The binder, a nanobody, covers a patch of β-strands and adjoining loops on a PAAR domain-containing protein from Paraburkholderia bannensis. This surface presents a tyrosine, an arginine, several small side chains and stretches of accessible backbone.

Target sequence: MRRNVLLQGDKSSAGGVVTQGIQGTFNNGVLLAFLGATVSCPACNTTGYIVPTGPRLAGDLMGKRVALDGDLCACRCSPQPTMRASNSGVARTFDVGALAGLS

Starting nanobody: QVQLVESGGGLVQAGGSLRLSCAASGLTFSTYTVGWFRQAPGKEREFVAAIYSGWFPMYADSVKGRFTISRDNSKNTQYLQMNSLKPEDTAVYYCAAVEKNRFFDVENAAYWGQGTQVTVSS

Backbone model:
């Protein structure tokens, strides 16, 4: 299973924009997004954050967990919007049975 | 019947530590986001910390680096370790549960504990 990494500037299904990225993960001039990064959501006028969905690989990148295509935007929208990767060519590959989070 | 029961509050000097517990019954952490709010006298309830998707913690900026949220699935209990306490942390601390697909805020809380008082003296 392959999921693209979200970047700063990527959008949710409701038009929310990721406003934070991981310093030092810079590739092609754009920072990788992370779990807990803020999302400015115009649909519900709230600042949300990226929360995980589905399996994750263990380990942090500079103290952060990278956010992946299909993670949720925790904002006041109902249902919560899904985050959509702009297809940066950076991705995570893992087995279907991997845990959704760290134990 | 869902029940959330807080414990571990008390009086502590500034710089001290406390560990709050929230024992849950009648729900599982897989279907709810469970976390903490607090309410100081004369203020609105404010978000403190929550665990999303059963493993991913989020914190209010005012407590980052000092508080750690965790859980023990075998005891169906969530914990809030509060270190480096300040007088500004004085409040009633509430455990709350919000359905997993809803924003974790006061309006969406399906279940609340009764609260536990934390008082931080200087």
């Amino acid at each position: 299973m392959r999921r693209n990494v979200l970047l700063q500037g990527d959008k949710s299904s409701a038009g929310g924009v990721v406003t934070q990225g991981i310093q030092g993960t810079f590739n092609n001039g754009v920072l990788l997004a992370f779990l807990g990064a803020t999302v400015s959501c115009p649909a519900c006028n709230t600042t949300g954050y990226i929360v995980p969905t589905g399996p994750r690989l263990a380990g942090d990148l500079m103290g952060k967990r990278v956010a992946l295509d299909g993670d949720l935007c925790a904002c006041r929208c109902s249902p919560q919007p899904t985050m959509r990767a702009s297809n940066s060519g950076v991705a995570r590959t893992f087995d279907v049975g991997a845990l959704a989070g760290l134990s | 019947q869902v029940q959330l029961v807080e414990s571990g509050g008390g009086l502590v000097q500034a710089g001290g530590s406390l560990r709050l517990s929230c024992a849950a019954s009648g729900l599982t952490f897989s279907t709810y986001t469970v976390g903490w709010f607090r309410q100081a006298p004369g203020k609105e309830r404010e978000f403190v910390a929550a665990i999303y998707s059963g493993w991913f913690p989020m914190y209010a900026d005012s407590v980052k680096g000092r508080f750690t949220i965790s859980r023990d699935n075998s005891k169906n209990t969530q914990y809030l370790q509060m270190n480096s306490l300040k007088p500004e942390d004085t409040a009633v601390y509430y455990c709350a549960a919000v359905e997993k697909n809803r924003f974790f805020d006061v309006e969406n809380a399906a279940y609340w504990g009764q609260g536990t008082q934390v008082t931080v003296s200087s």

Numbering is sequential along each chain and follows no antibody scheme. All structures and effects on binding come from a model that predicts complexes and rates their interfaces; none is measured.

At the start, the nanobody's CDR2 lays Y52, W55, F56 and M58 over a region that includes target L35, G36, Y49, V51 and P52. In CDR3, F103 rests against target A74, C75 and R76, while D105 and E107 form salt bridges with that arginine. Each trial mutates the running best, initially this design, and its mutations are carried forward only if it improves on it.

Trial 1 combines F56→L, N101→T and F103→S, and is predicted to weaken binding. Both phenylalanine rings leave the interface, as does an asparagine that grazes target Q80. The variant cannot be placed reliably, so its contacts are unknown.

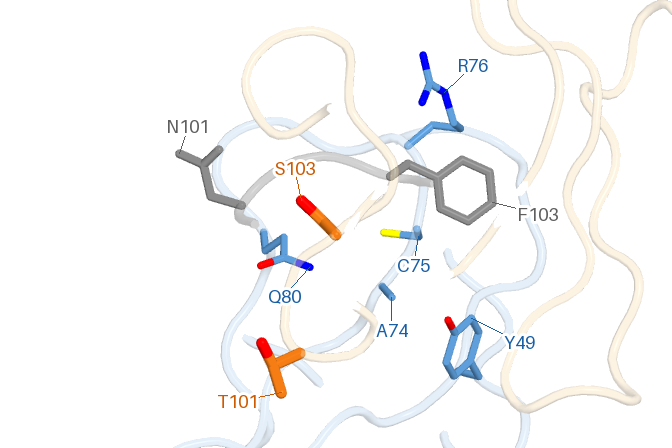
F103→S and N101→T near target A74, R76 and Q80, with old side chains gray, new ones orange and target residues blue. These views use one predicted model apiece and draw its polar contacts as dashes; a bond that most other predictions lack is treated as absent in the text.

In trial 2, with F56→V and F103→L, the modelled interaction gets weaker, and again no dependable pose emerges. Both replacements are hydrophobic, which suggests that hydrophobicity alone is insufficient at one or both sites.

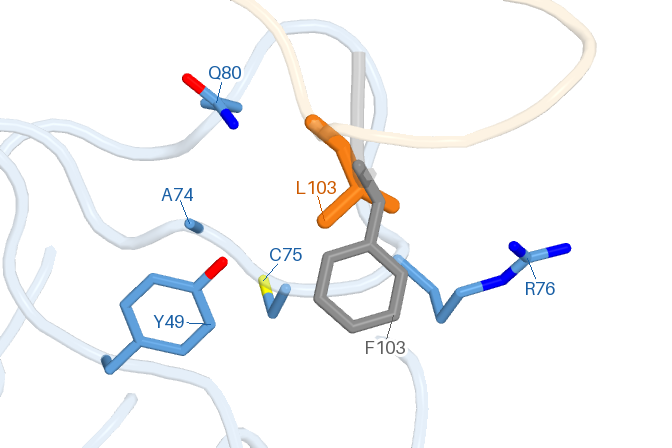
F103→L beside target A74, C75 and R76.

Trial 3, F56→T with P57→T, is predicted to strengthen binding and becomes the running best. Where F56 lies against target L35, G36 and P52, the smaller T56 touches G36 and hydrogen-bonds to its backbone. Glycine leaves its main chain exposed, which plausibly suits a short polar partner. Position 57 has no stable contact either way, but removing proline may relax the loop, so credit cannot be divided. The pose also shifts: S53 loses its hydrogen bond to target P52, W55 trades target P52 and R56 for G63 and K64, and N101 reaches target V51.

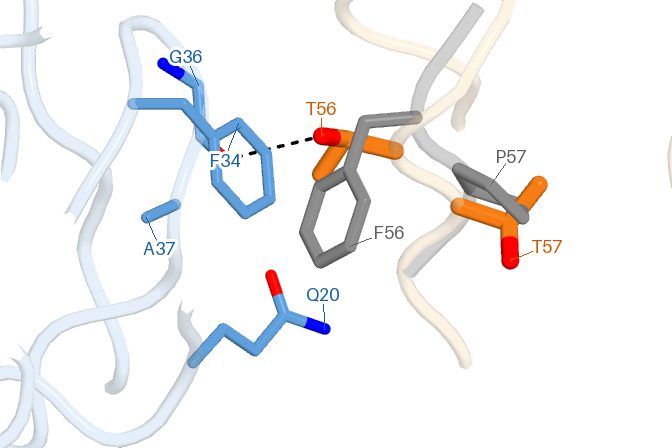
F56→T and P57→T near target Q20, F34 and G36, with the old binder laid onto the new pose.

Trial 4 introduces F103→P and D105→P, and is predicted to be severely damaging. The mutations remove the ring covering target T46, A74, C75 and R76, along with a salt bridge to R76. Two prolines could also distort CDR3, though no reliable pose is available to show it.

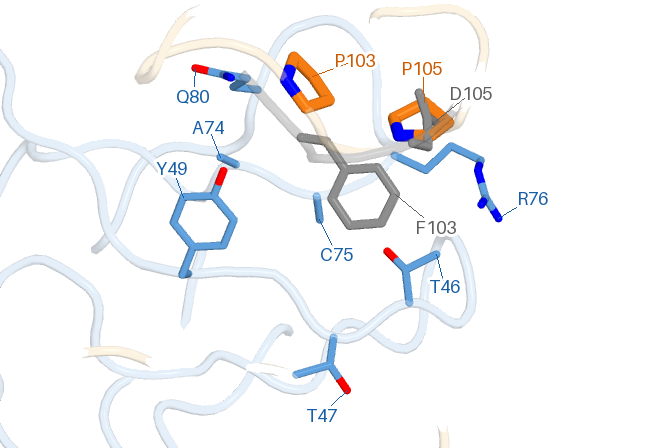
F103→P and D105→P, overlaid on the earlier pose, near target T46, A74 and R76.

With Y52→F, N101→Y and R102→G, trial 5 is inferior by the score. Y52 touches target G36, Y49 and V51, whereas F52 retains only Y49. Y101 adds contact with target P52, and the backbone hydrogen bonds from binder positions 101 and 102 survive. Losing the hydroxyl of Y52 is a plausible cause, but it is not isolated.

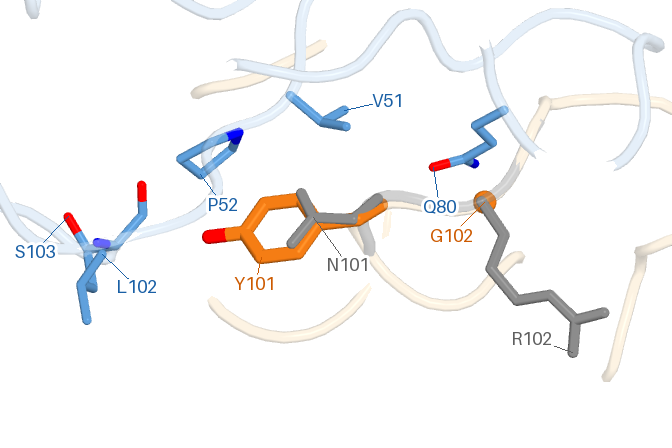
N101→Y and R102→G near target V51, P52 and Q80.

Trial 6 brings T56→W, M58→R and F104→H, which are predicted to diminish binding. They remove the threonine bonded to target G36 and two side chains touching target Y49. Tryptophan may be too bulky beside the target backbone, but the variant's placement is uncertain.

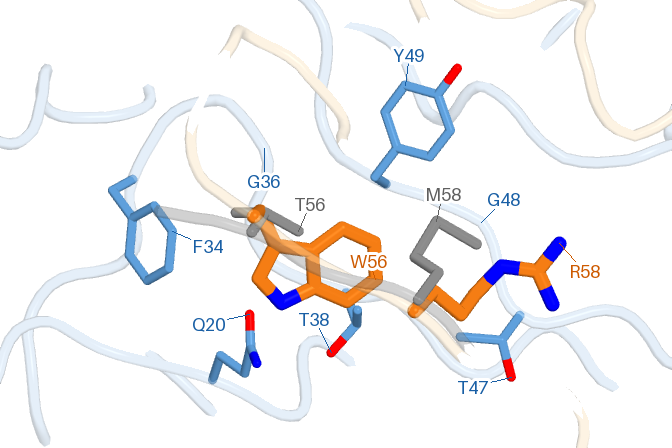
T56→W and M58→R, overlaid on the earlier pose, near target G36, T47 and Y49.

Trial 7 makes F103→L alone, and the modelled interaction gets much weaker, with no convincing pose. Here the phenylalanine's contribution is isolated. Its broad, flat ring probably covers target T46, A74, C75 and R76 in a way that branched leucine cannot. Its loss could also explain trials 1 and 2.

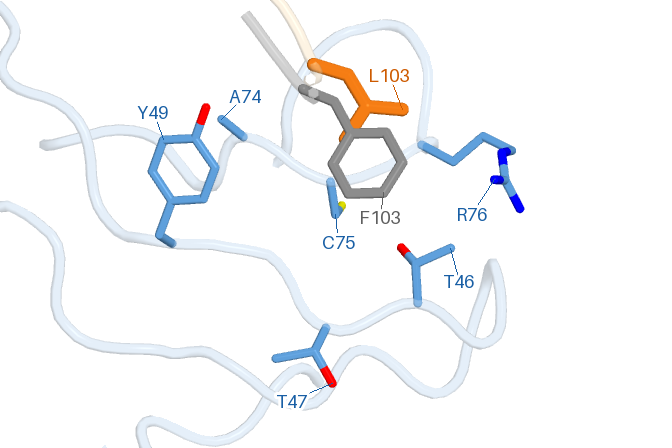
F103→L, overlaid on the earlier pose, among target T46, A74, C75 and R76.

In trial 8, T33→S is predicted to be tolerated, without gain. Either residue at this CDR1 position only brushes target Y49, so the methyl group seems dispensable. T33 stays.

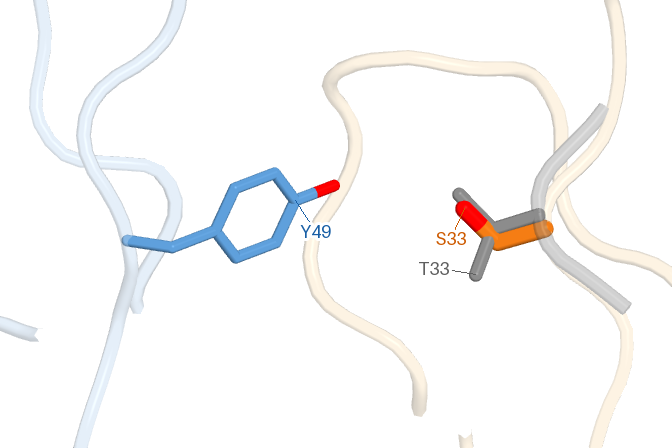
T33→S beside target Y49.

F104→L, in trial 9, leaves predicted binding about the same and is not kept. A glancing contact with target Y49 disappears. The substitution so costly at position 103 matters little one residue along, presumably because this ring hardly engages the target.

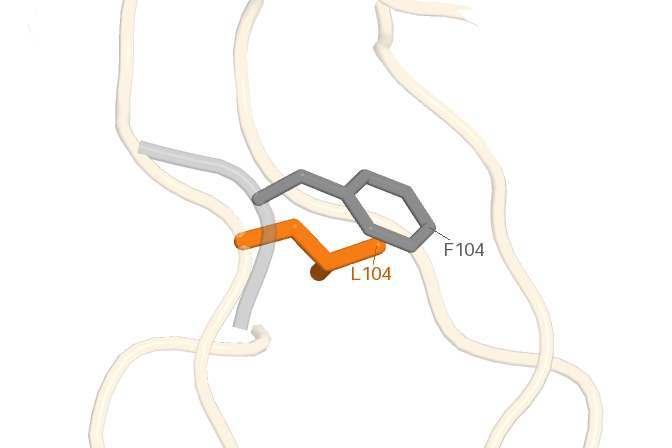
F104→L, with no target residue close enough to draw.

Trial 10 pairs R102→F with F104→Q and is predicted to weaken binding greatly. R102 bonds to target Y49 through backbone, and F104 merely skims that residue. With no trustworthy new pose, these contacts do not explain so large a loss.

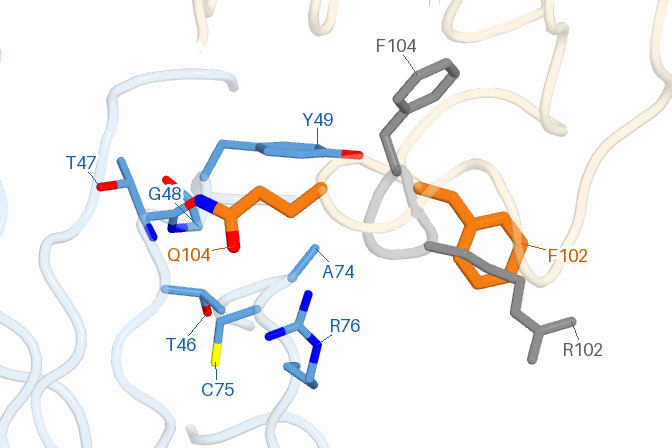
R102→F and F104→Q, overlaid on the earlier pose, near target T47, Y49 and R76.

Trial 11, Y52→F with F103→R, is far inferior by the score and yields no settled pose. Besides removing the important ring, it would bring a positive charge close to target R76. Repulsion is a reasonable inference, although Y52→F may contribute too.

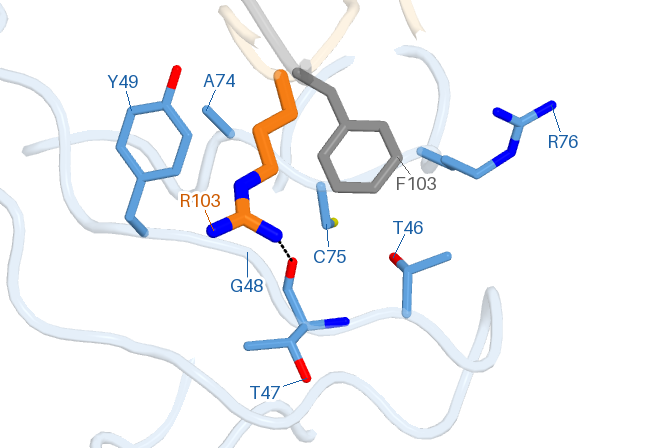
F103→R near target T46, A74 and R76.

Trial 12 makes M58→H, which is predicted to boost binding and enters the running best. Methionine leans on target Y49, whereas histidine lies against target T47. A compact polar ring may better match the partly polar surface of that threonine.

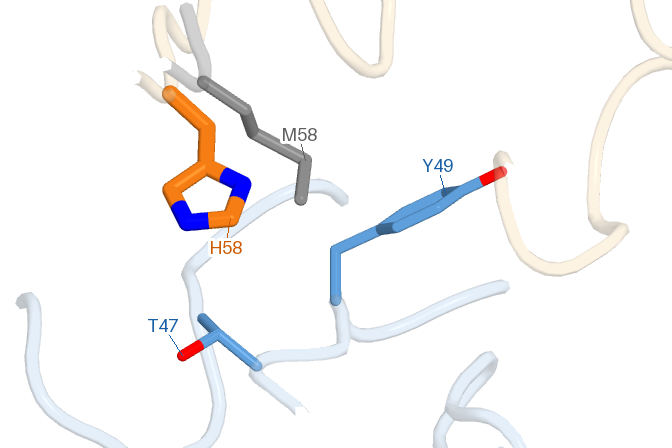
M58→H near target T47 and Y49.

In trial 13, V98→Q, A109→V and A110→K are together predicted to be damaging. None of these CDR3 positions holds a lasting contact with the target before or after, so the interface offers no direct explanation.

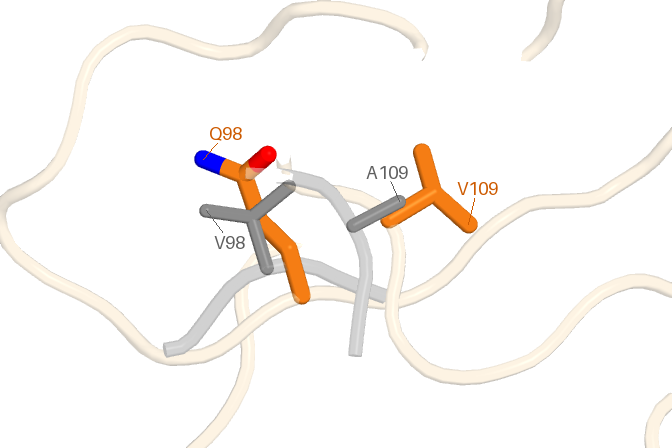
V98→Q and A109→V, with no target residue within drawing range.

Trial 14 couples V98→Q with F104→Y and is predicted to diminish binding sharply. Neither original residue steadily touches the target in the running best, and the variant has no clear placement. An effect on the shape of CDR3 is possible.

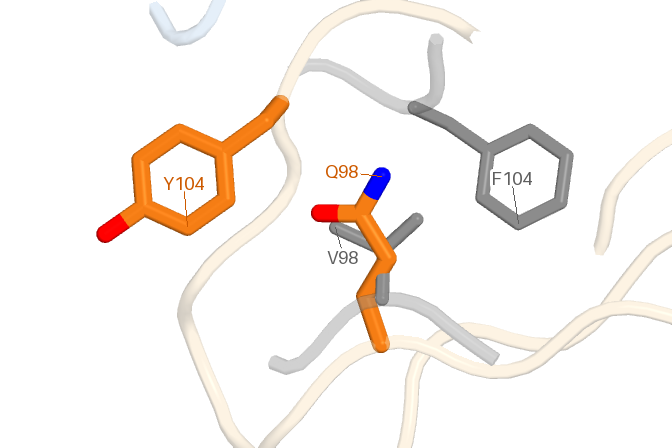
F104→Y and V98→Q, overlaid on the earlier pose, with no target residue near enough to draw.

With V98→Q alone, in trial 15, the modelled interaction gets weaker. Neither side chain engages the target. Valine, being β-branched and hydrophobic, may support the base of CDR3 better than glutamine, which would account for part of the previous two losses.

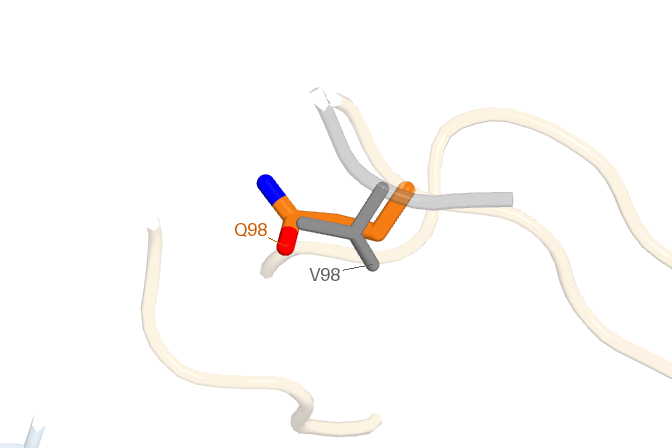
V98→Q, with no target residue in drawing range.

Trial 16 combines F104→Y, A109→V and A110→K, and is predicted to be roughly neutral. Y104 gains a faint touch on target Y49, while the other two positions remain out of steady contact. The running best is unchanged.

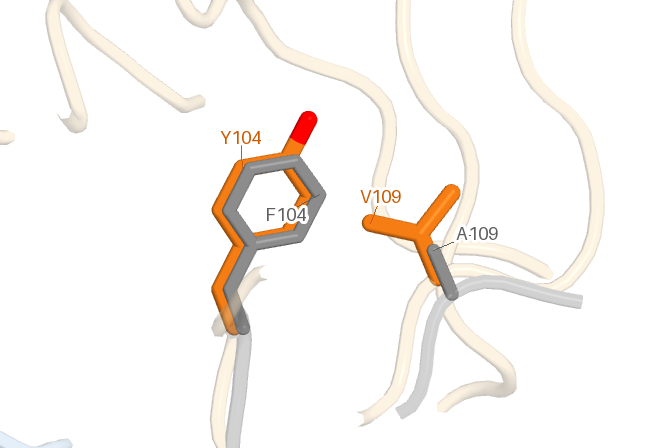
F104→Y and A109→V, with no target residue close enough to show.

Trial 17 introduces T33→I, W55→I and T56→H, and is predicted to be highly damaging. I33 sits more fully against target Y49, and S53 gains a hydrogen bond to the backbone of target L35. However, position 55 loses its light contact with target G63 and K64, and H56 lies against target F34 and K64 in place of threonine's bond to G36. The new contacts apparently fail to compensate, though no single mutation can be blamed.

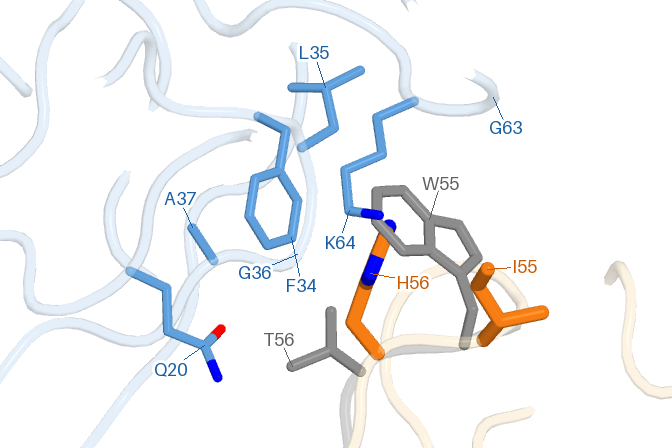
T56→H and W55→I near target F34, G36, G63 and K64.

A109→V by itself, in trial 18, is inferior by the score. Neither alanine nor valine makes a stable target contact, leaving the loss unexplained.

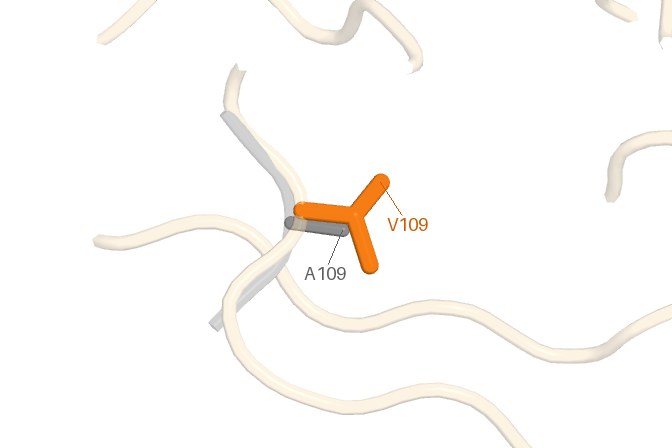
A109→V, with no target residue near enough to show.

Trial 19 joins T56→G, F104→Y and A109→V, and is predicted to be advantageous; all three are kept. G56 gives up threonine's hydrogen bond and lightly touches target Q20, F34, L35 and G36. Y52 regains contact with target G36, and T57 forms a backbone hydrogen bond to target Q20. Y104 only grazes target Y49, and V109 stays clear. Glycine may let CDR2 settle closer, but it is never tested alone.

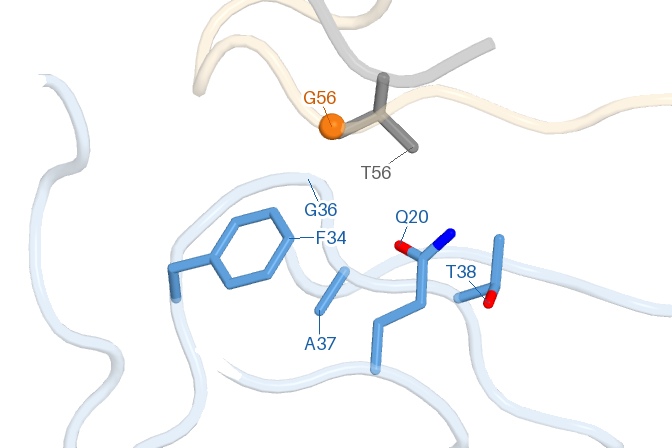
T56→G near target Q20, F34 and G36.

The design from trial 19 is the best overall, differing from the start by F56→G, P57→T, M58→H, F104→Y and A109→V. It is predicted to bind far more strongly than the starting nanobody, with moderate confidence in the modelled interface.

Final nanobody: QVQLVESGGGLVQAGGSLRLSCAASGLTFSTYTVGWFRQAPGKEREFVAAIYSGWGTHYADSVKGRFTISRDNSKNTQYLQMNSLKPEDTAVYYCAAVEKNRFYDVENVAYWGQGTQVTVSS

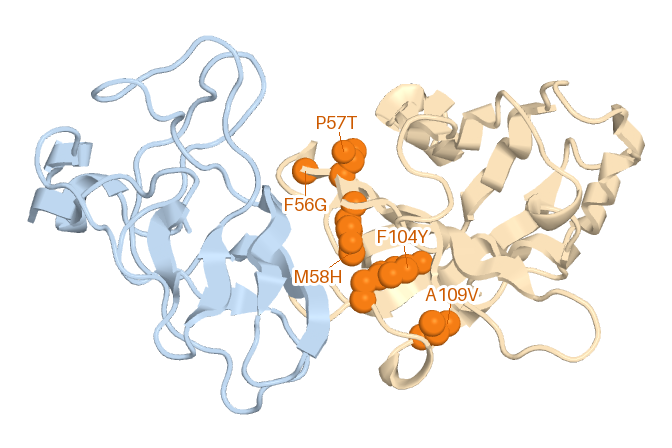
The whole final complex, with the target pale blue, the binder pale orange and side chains that differ from the start as orange spheres.

Against this target, the predictions most clearly favor phenylalanine at binder position 103, spread over target T46, A74, C75 and R76. Alongside it, the best design keeps an acidic D105 paired with target R76, and backbone hydrogen bonds from N101 to target Y49 and Q80 and from R102 to target Y49, although these residues are never changed singly. In CDR2, the predictions favor histidine at 58 against target T38 and T47. Less certainly, they favor tyrosine at 52 over target G36 and Y49, and glycine or threonine at 56 followed by threonine at 57.

They disfavor replacing F103, even with leucine, and placing glutamine at 98. Combinations that put tryptophan or histidine at 56, or prolines in CDR3, also fare poorly. Serine at 33 and leucine at 104 appear tolerated, whereas valine at 109 is unfavorable alone despite its presence in the best design. The preferred binder holds an aromatic ring and an acidic side chain against the target's arginine, and brings a compact CDR2 turn up to the exposed backbone around target G36.